Mutating a minibinder against hypoxanthine phosphoribosyltransferase

Target sequence: MPTVISADAISQRVGELGAEISVAYAGREPVLVLVLHGAFIFAADLTRALSTAHRVESLALASYDGRESSGEVQVVKDLGCDIAGRDVLIVEDIVDTGRTAAAALELLESRGPRSIEVVTLLDKPSRRVIDVSPRWVGFEIENIFVVGYGLDLDGSFRGLPYIADADAMDLKGNV

Starting binder, 70 residues: RRFPDFSLDDYDSENEEEENRAIDDMLALPFRPYEGDEEDIAEQRAYRARLYQQFFDILDELEARRAARQ

Predicted complex (target, then binder):
Amino acid sequence: MPTVISADAISQRVGELGAEISVAYAGREPVLVLVLHGAFIFAADLTRALSTAHRVESLALASYDGRESSGEVQVVKDLGCDIAGRDVLIVEDIVDTGRTAAAALELLESRGPRSIEVVTLLDKPSRRVIDVSPRWVGFEIENIFVVGYGLDLDGSFRGLPYIADADAMDLKGNV
Amino acid sequence: RRFPDFSLDDYDSENEEEENRAIDDMLALPFRPYEGDEEDIAEQRAYRARLYQQFFDILDELEARRAARQ
């Protein structure tokens, strides 16, 4: 398989991110908001790498096609707690166009958190359409289509412990 | 708790608050610390991976259902 980021590299980087984030939030109790798509595996590994107190919540959003701009983001599944005055850390699997991250930021910012930041495992800044700059980035990657570590292609490859180039994958090579 | 298959048909779609609470309970399982020896941890990892797949499927369906209500 055409590996882009090995399982060992991911494990080491998640540990580094956990240490950096723990320093940044020392003496606080951030609410980690998992944006539900492919971030489950990353979020689970990251939270185990944190040495500071934290809470985990999840958020699911639907893209709204209509031109009815305000309220165009539909909350499919909302947080189970109040974040007013809390430190919030949004957890993403990948930021490429920035649309999902921007929607989550806009929604959660409206609820009056003390602070709000983004951590993403993967960043594709060349694909950016909306000006979003994650505070922490696991790996910056080129404009390639990837799978593994929670990212899927039609429901497959999500369980791979590494990140692979889906465009370069030999489908018959699975045999 | 003992790993039923999850489906939105099992939940009252007229009570989104109850449905969200059930989703939160399911999501909490993968974040629990692993327990036991290496073999126990490997089994827990495999189970949580299957839950993730089922849960992503449920969340995709939920998103489509709730978005269609605009």
């Amino acid at each position: 398989m055409p590996t882009v980021i090995s399982a060992d590299a991911i494990s080491q980087r998640v540990g580094e991110l956990g240490a950096e984030i723990s320093v940044a939030y020392a003496g606080r109790e951030p609410v980690l908001v998992l944006v539900l798509h492919g971030a489950f595996i990353f979020a689970a590994d990251l939270t185990r790498a944190l040495s500071t107190a934290h809470r985990v919540e999840s958020l699911a959003l639907a893209s709204y096609d209509g031109r009815e701009s305000s309220g165009e983001v539909q909350v499919v599944k909302d947080l189970g707690c109040d974040i007013a005055g809390r430190d919030v850390l949004i957890v993403e699997d990948i930021v490429d166009t920035g649309r999902t991250a921007a929607a989550a930021l806009e929604l959660l910012e409206s609820r009056g958190p003390r602070s709000i930041e983004v951590v993403t495992l993967l960043d594709k800044p060349s694909r950016r359409v909306i000006d979003v700059s994650p505070r922490w980035v696991g790996f910056e990657i080129e404009n390639i289509f990837v799978v593994g570590y929670g990212l899927d292609l039609d429901g497959s490859f999500r369980g791979l412990p590494y990140i692979a180039d889906a465009d370069a994958m030999d489908l018959k090579g699975n045999v | 708790r003992r790993f039923p298959d999850f489906s939105l048909d099992d939940y009252d779609s007229e009570n989104e608050e109850e449905e969200n609470r059930a989703i939160d309970d399911m999501l909490a399982l993968p974040f629990r610390p692993y327990e036991g020896d290496e073999e126990d941890i490997a089994e827990q990892r495999a189970y949580r991976a299957r839950l993730y797949q089922q849960f992503f499927d449920i969340l995709d369906e939920l998103e489509a259902r709730r978005a269609a209500r605009q």

The target site includes helical residues Phe40, Ile41, Ala44 and Arg48, strand residues Leu34, Val76 and Lys77, and loop residues Leu36, His37, Gly150 and Arg158. All structures and effects described here come from a prediction model, and real binding may differ. Each candidate is made from and compared with the current lead, initially the starting binder, which the model cannot place on the target with confidence.

1. What happens when leucine 59, in the binder's second helix, is mutated to isoleucine? Prediction: Affinity is expected to stay about level. The mutation only moves a branch in a hydrophobic side chain, and neither version has a reliable pose to interpret. The starting binder remains the current lead.

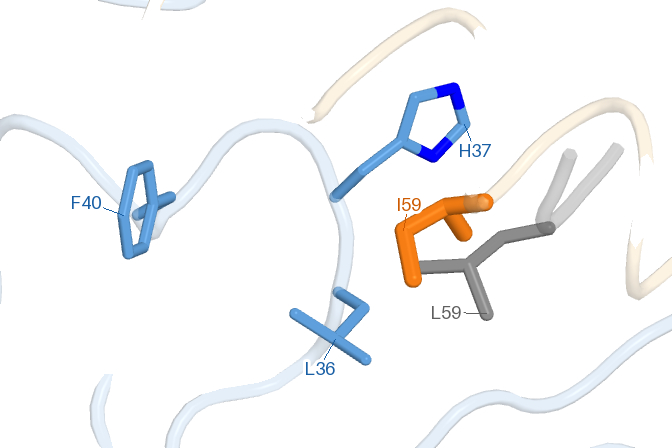
Leucine 59 to isoleucine near target Leu36, His37 and Phe40, with the old side chain gray, the new one orange and target residues blue. These views use one predicted model apiece and draw its polar contacts as dashes; the text follows the consensus of the predictions, so the two can differ.

2. How does tyrosine 34 to glutamate, in a binder loop, affect binding? Prediction: The modelled interaction is much the same. Trading an aromatic ring for a negative charge leaves the binder's placement uncertain, and the mutation is not kept.

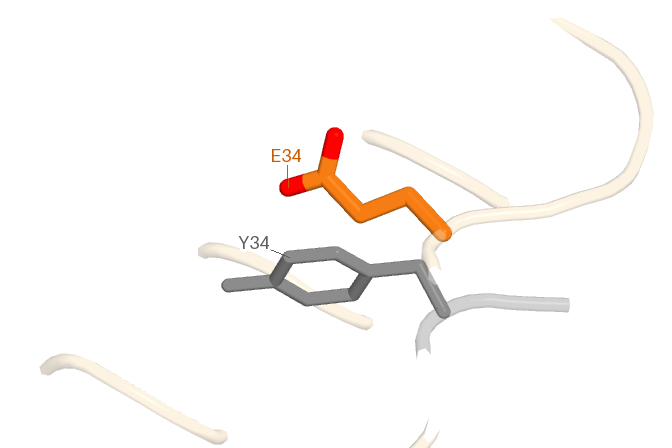
Tyrosine 34 to glutamate, with the old binder overlaid on the new pose and no target residue near enough to draw.

3. What about phenylalanine 31 to leucine, in the binder's first helix? Prediction: There is little change in predicted affinity. With the ring or the smaller aliphatic group, the model finds no dependable docking position. The current lead stands.

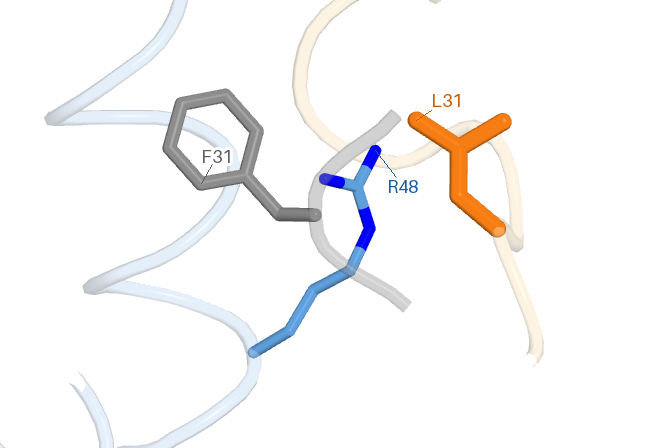
Phenylalanine 31 to leucine near target Arg48, with the old binder overlaid on the new pose.

4. What follows from pairing tyrosine 52 to leucine with glutamate 63 to isoleucine, both in the second helix? Prediction: Modelled binding is essentially unchanged. Where no pose could be trusted before, Leu52 now rests against target Ile41 and Ile63 grazes target Val76. These hydrophobic contacts bring no clear benefit, and neither mutation is retained.

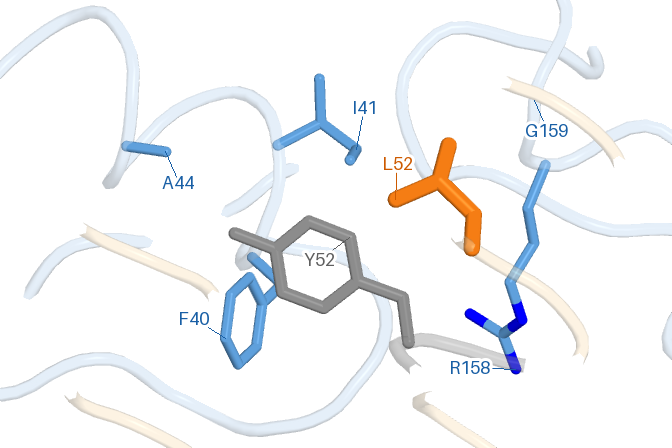
Tyrosine 52 to leucine near target Phe40, Ile41, Ala44, Arg158 and Gly159.

5. What does proline 30 to alanine do in the first helix? Prediction: Predicted affinity rises sharply. The binder now has a defined pose, with Ala30 against target Phe40 and its backbone hydrogen-bonded to target Arg48. Proline lacks an amide hydrogen and restricts the backbone, so alanine probably lets this helix adopt a shape that fits the site. This candidate becomes the current lead.

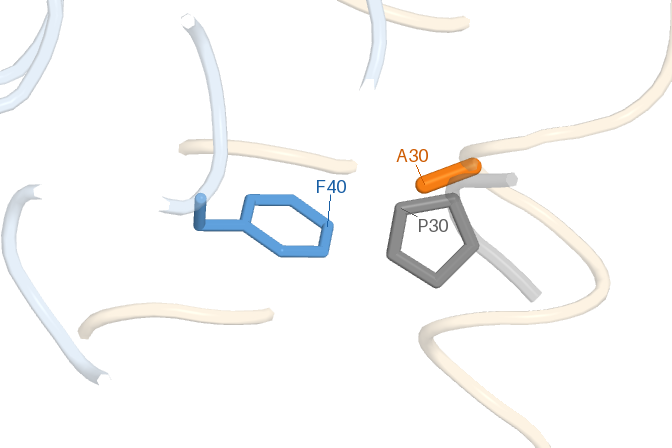
Proline 30 to alanine beside target Phe40.

6. With Ala30 in place, what is the effect of leucine 59 to isoleucine? Prediction: The modelled interaction gets weaker. Leu59 touches target Leu36 and His37, whereas Ile59 reaches only His37. The lost hydrophobic contact may explain the decline, and leucine stays.

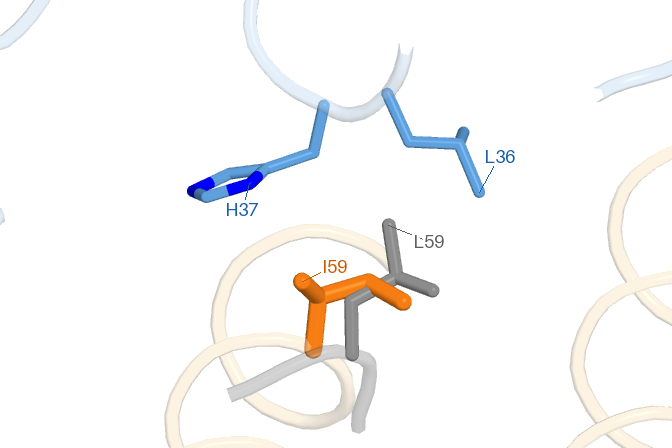
Leucine 59 to isoleucine beside target Leu36 and His37.

7. How does the binder respond to tyrosine 52 to asparagine? Prediction: The mutation is predicted to strengthen binding. Tyr52 lies against target Phe40 and Ile41 and hydrogen-bonds to target Arg48. Asn52 gives up that bond but keeps the packing, suggesting that a compact side chain fits this spot more comfortably. Asn52 joins the current lead.

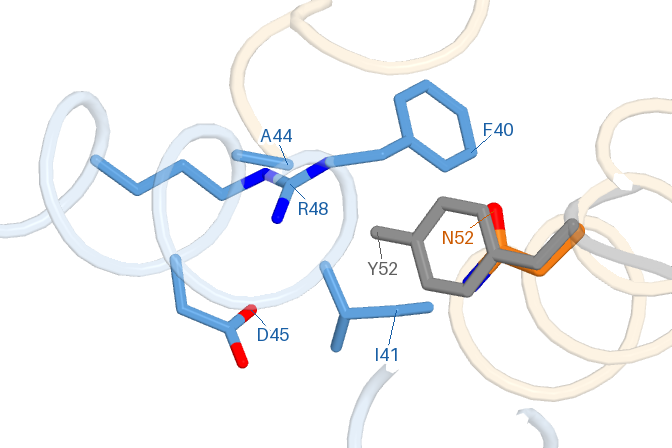
Tyrosine 52 to asparagine among target Phe40, Ile41, Ala44, Asp45 and Arg48.

8. What comes of arginine 48 to glutamine, in the binder's second helix? Prediction: Predicted affinity rises. The binder's Arg48 sits close to the target's own Arg48, bringing like charges together. Neutral Gln48 instead lies against that target arginine and hydrogen-bonds to it, probably turning repulsion into attraction. The mutation is carried forward.

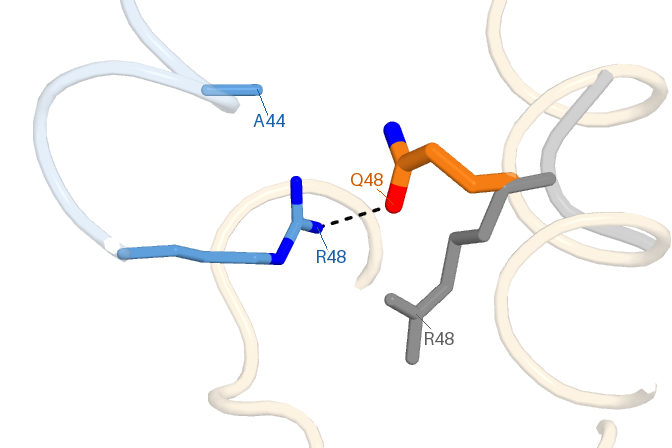
Binder arginine 48 to glutamine beside target Ala44 and Arg48.

9. What if asparagine 52 is mutated to methionine? Prediction: Predicted affinity falls. Both residues contact target Phe40 and Ile41, so the contacts alone do not explain the loss. The longer methionine may be harder to accommodate, consistent with asparagine's advantage over tyrosine. The current lead keeps Asn52.

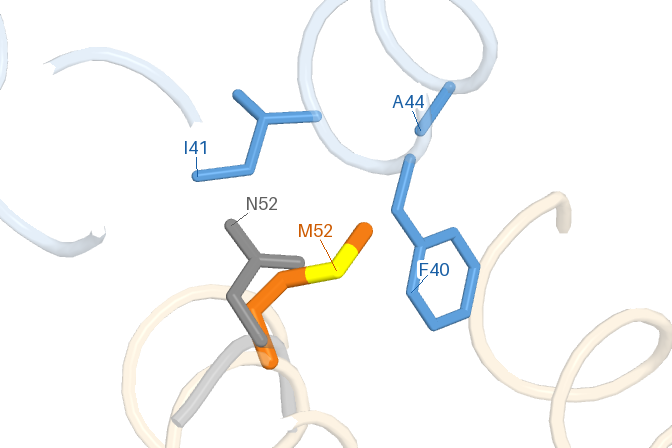
Asparagine 52 to methionine beside target Phe40, Ile41 and Ala44.

10. How does arginine 32 to leucine, in the loop following the first helix, play out? Prediction: It is predicted to weaken binding. The backbone hydrogen bond to target Arg48 survives, and binder Leu27 even gains contact with target Leu34. Nothing in these contacts accounts for the drop, and Arg32 is retained.

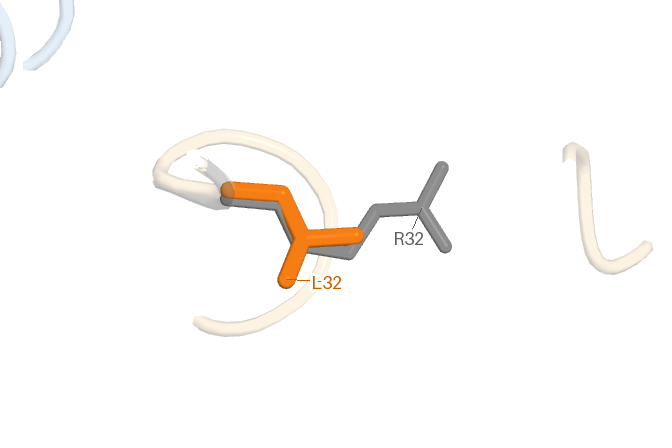
Arginine 32 to leucine, with no target residue near enough to draw.

11. What does leucine 59 to isoleucine do alongside Asn52 and Gln48? Prediction: The modelled interaction holds steady. Either side chain touches target His37, and binder Phe55 gains contact with that histidine too. Here Leu59 has no contact with target Leu36 to lose, which may be why the swap is now tolerated. The current lead is unchanged.

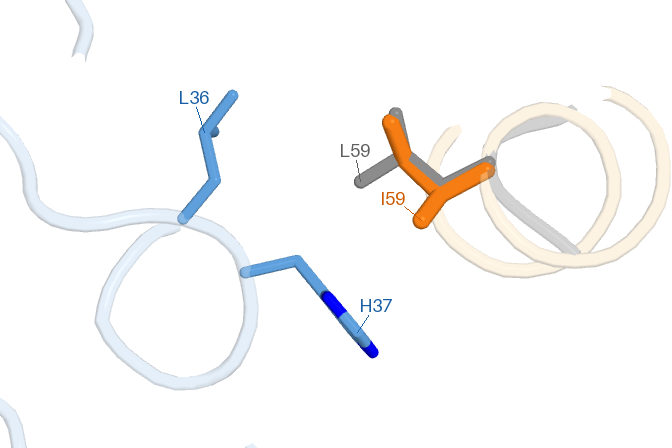
Leucine 59 to isoleucine next to target Leu36 and His37.

12. What is the result of phenylalanine 56 to methionine, in the second helix? Prediction: Predicted affinity hardly moves. Phe56 contacts target His37, Phe40, Ile41, Gly150 and Arg158, of which Met56 keeps only Phe40 and Arg158. Binder Asn52 also loses target Phe40, and binder Phe55 loses target Leu36. A new salt bridge from binder Asp60 to target Arg158 may offset the reduced packing. Phe56 stays.

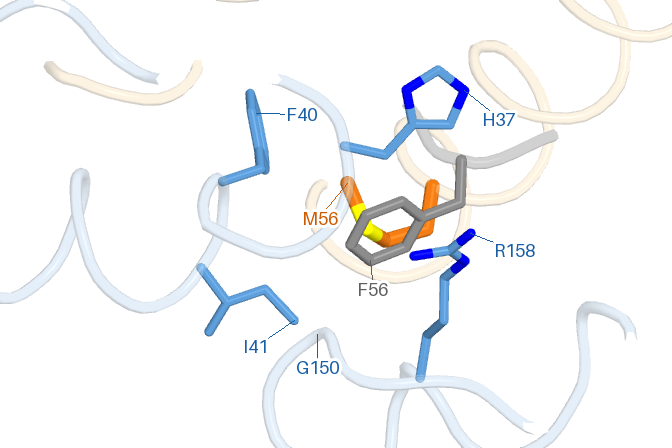
Phenylalanine 56 to methionine among target His37, Phe40, Ile41, Gly150 and Arg158.

13. What happens with arginine 32 to aspartate? Prediction: The modelled interaction gets weaker. Again the backbone bond to target Arg48 persists, leaving no contact change to blame. Since hydrophobic and acidic replacements both fall short, arginine may help indirectly, through loop shape or overall charge. It remains in the current lead.

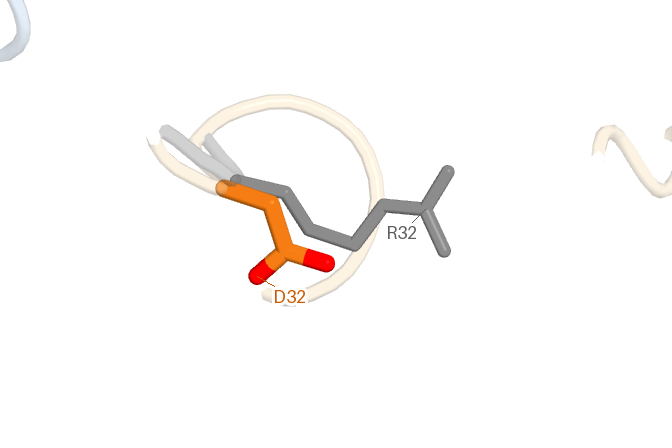
Arginine 32 to aspartate, with no target residue near enough to draw.

14. How do methionine 26 to phenylalanine, in the first helix, and leucine 59 to glutamine act together? Prediction: The pair is predicted to strengthen binding. Met26 has no consistent target contact, whereas Phe26 meets the ring of target Phe40. Gln59 preserves leucine's contact with target His37, which binder Phe55 now touches as well. Added aromatic packing is a plausible cause, but neither mutation is tested alone. Both enter the current lead.

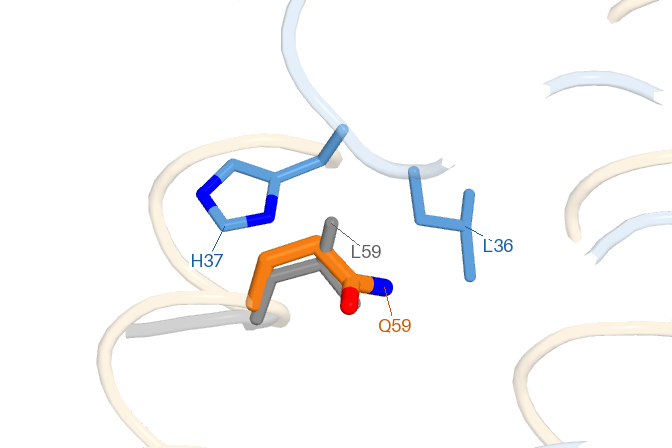
Leucine 59 to glutamine beside target Leu36 and His37.

15. What does asparagine 52 to arginine do? Prediction: Predicted affinity falls. Arg52 still touches target Phe40 and Ile41 and adds a salt bridge to target Asp45, but brings positive charge close to target Arg48. Binder Phe56 loses target Phe40, while binder Phe31 and Gln48 gain packing against target Leu34 and Arg48, respectively. Bulk and repulsion may outweigh the gains, so Asn52 stays.

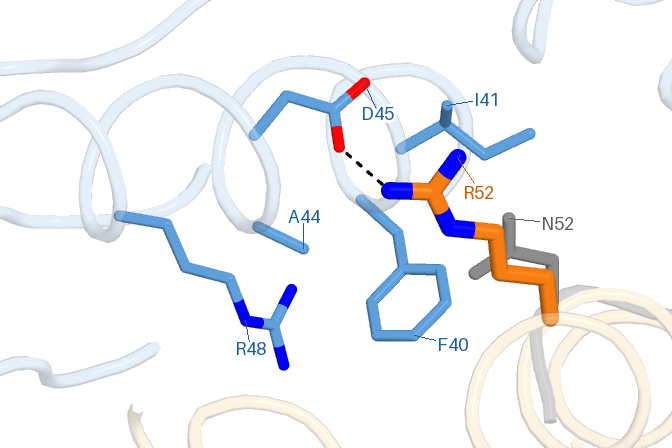
Asparagine 52 to arginine among target Phe40, Ile41, Ala44, Asp45 and Arg48.

16. What is the effect of combining phenylalanine 26 to leucine with phenylalanine 55 to leucine, one in each helix? Prediction: The modelled interaction gets far weaker. Leu26 loses steady contact with the target, and Leu55 keeps target Phe40 but no longer reaches Leu36 or His37. Binder Phe56 also loses target Phe40 and Gly150, although binder Phe31 gains target Leu34. The smaller side chains probably leave this hydrophobic surface poorly covered, but their separate effects are unknown. Neither is kept.

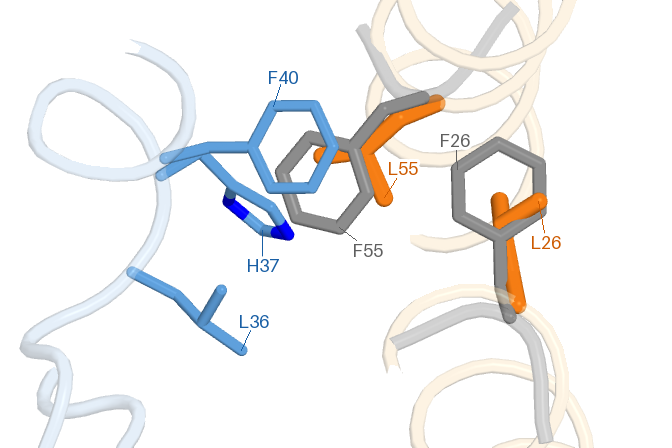
Phenylalanine 26 to leucine and phenylalanine 55 to leucine near target Leu36, His37 and Phe40.

The best design overall is candidate 14, carrying Phe26, Ala30, Gln48, Asn52 and Gln59. Its modelled interface is confident, and its predicted affinity is far above that of the starting binder.

Final sequence: RRFPDFSLDDYDSENEEEENRAIDDFLALAFRPYEGDEEDIAEQRAYQARLNQQFFDIQDELEARRAARQ

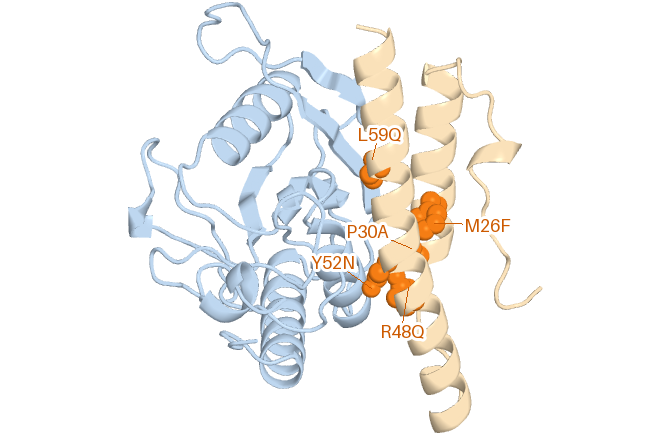
The final complex, with the target pale blue, the binder pale orange and side chains that differ from the start as orange spheres.

What does this target want from a binder? The predictions favor hydrophobic, largely aromatic coverage of target Phe40 and its neighbors. Binder Phe26, Leu27, Ala30 and Phe31 supply it from the first helix, and Phe55 and Phe56 from the second, with methionine tolerated at 56. Alanine in place of proline at 30 brings the largest single gain. Position 52 does best with compact asparagine, and position 48 with neutral glutamine, which joins the backbone at 30 and 32 in hydrogen bonding to target Arg48. Arginine is preferred at 32, and glutamine is accommodated at 59. At the edges, binder Asp24 forms a salt bridge with target Lys77 and binder Glu63 hydrogen-bonds to target His37, though neither is tested alone.

The predictions argue against proline at 30, positive charge beside target Arg48, long or bulky side chains at 52, leucine or aspartate at 32, and shrinking the rings at 26 and 55 together.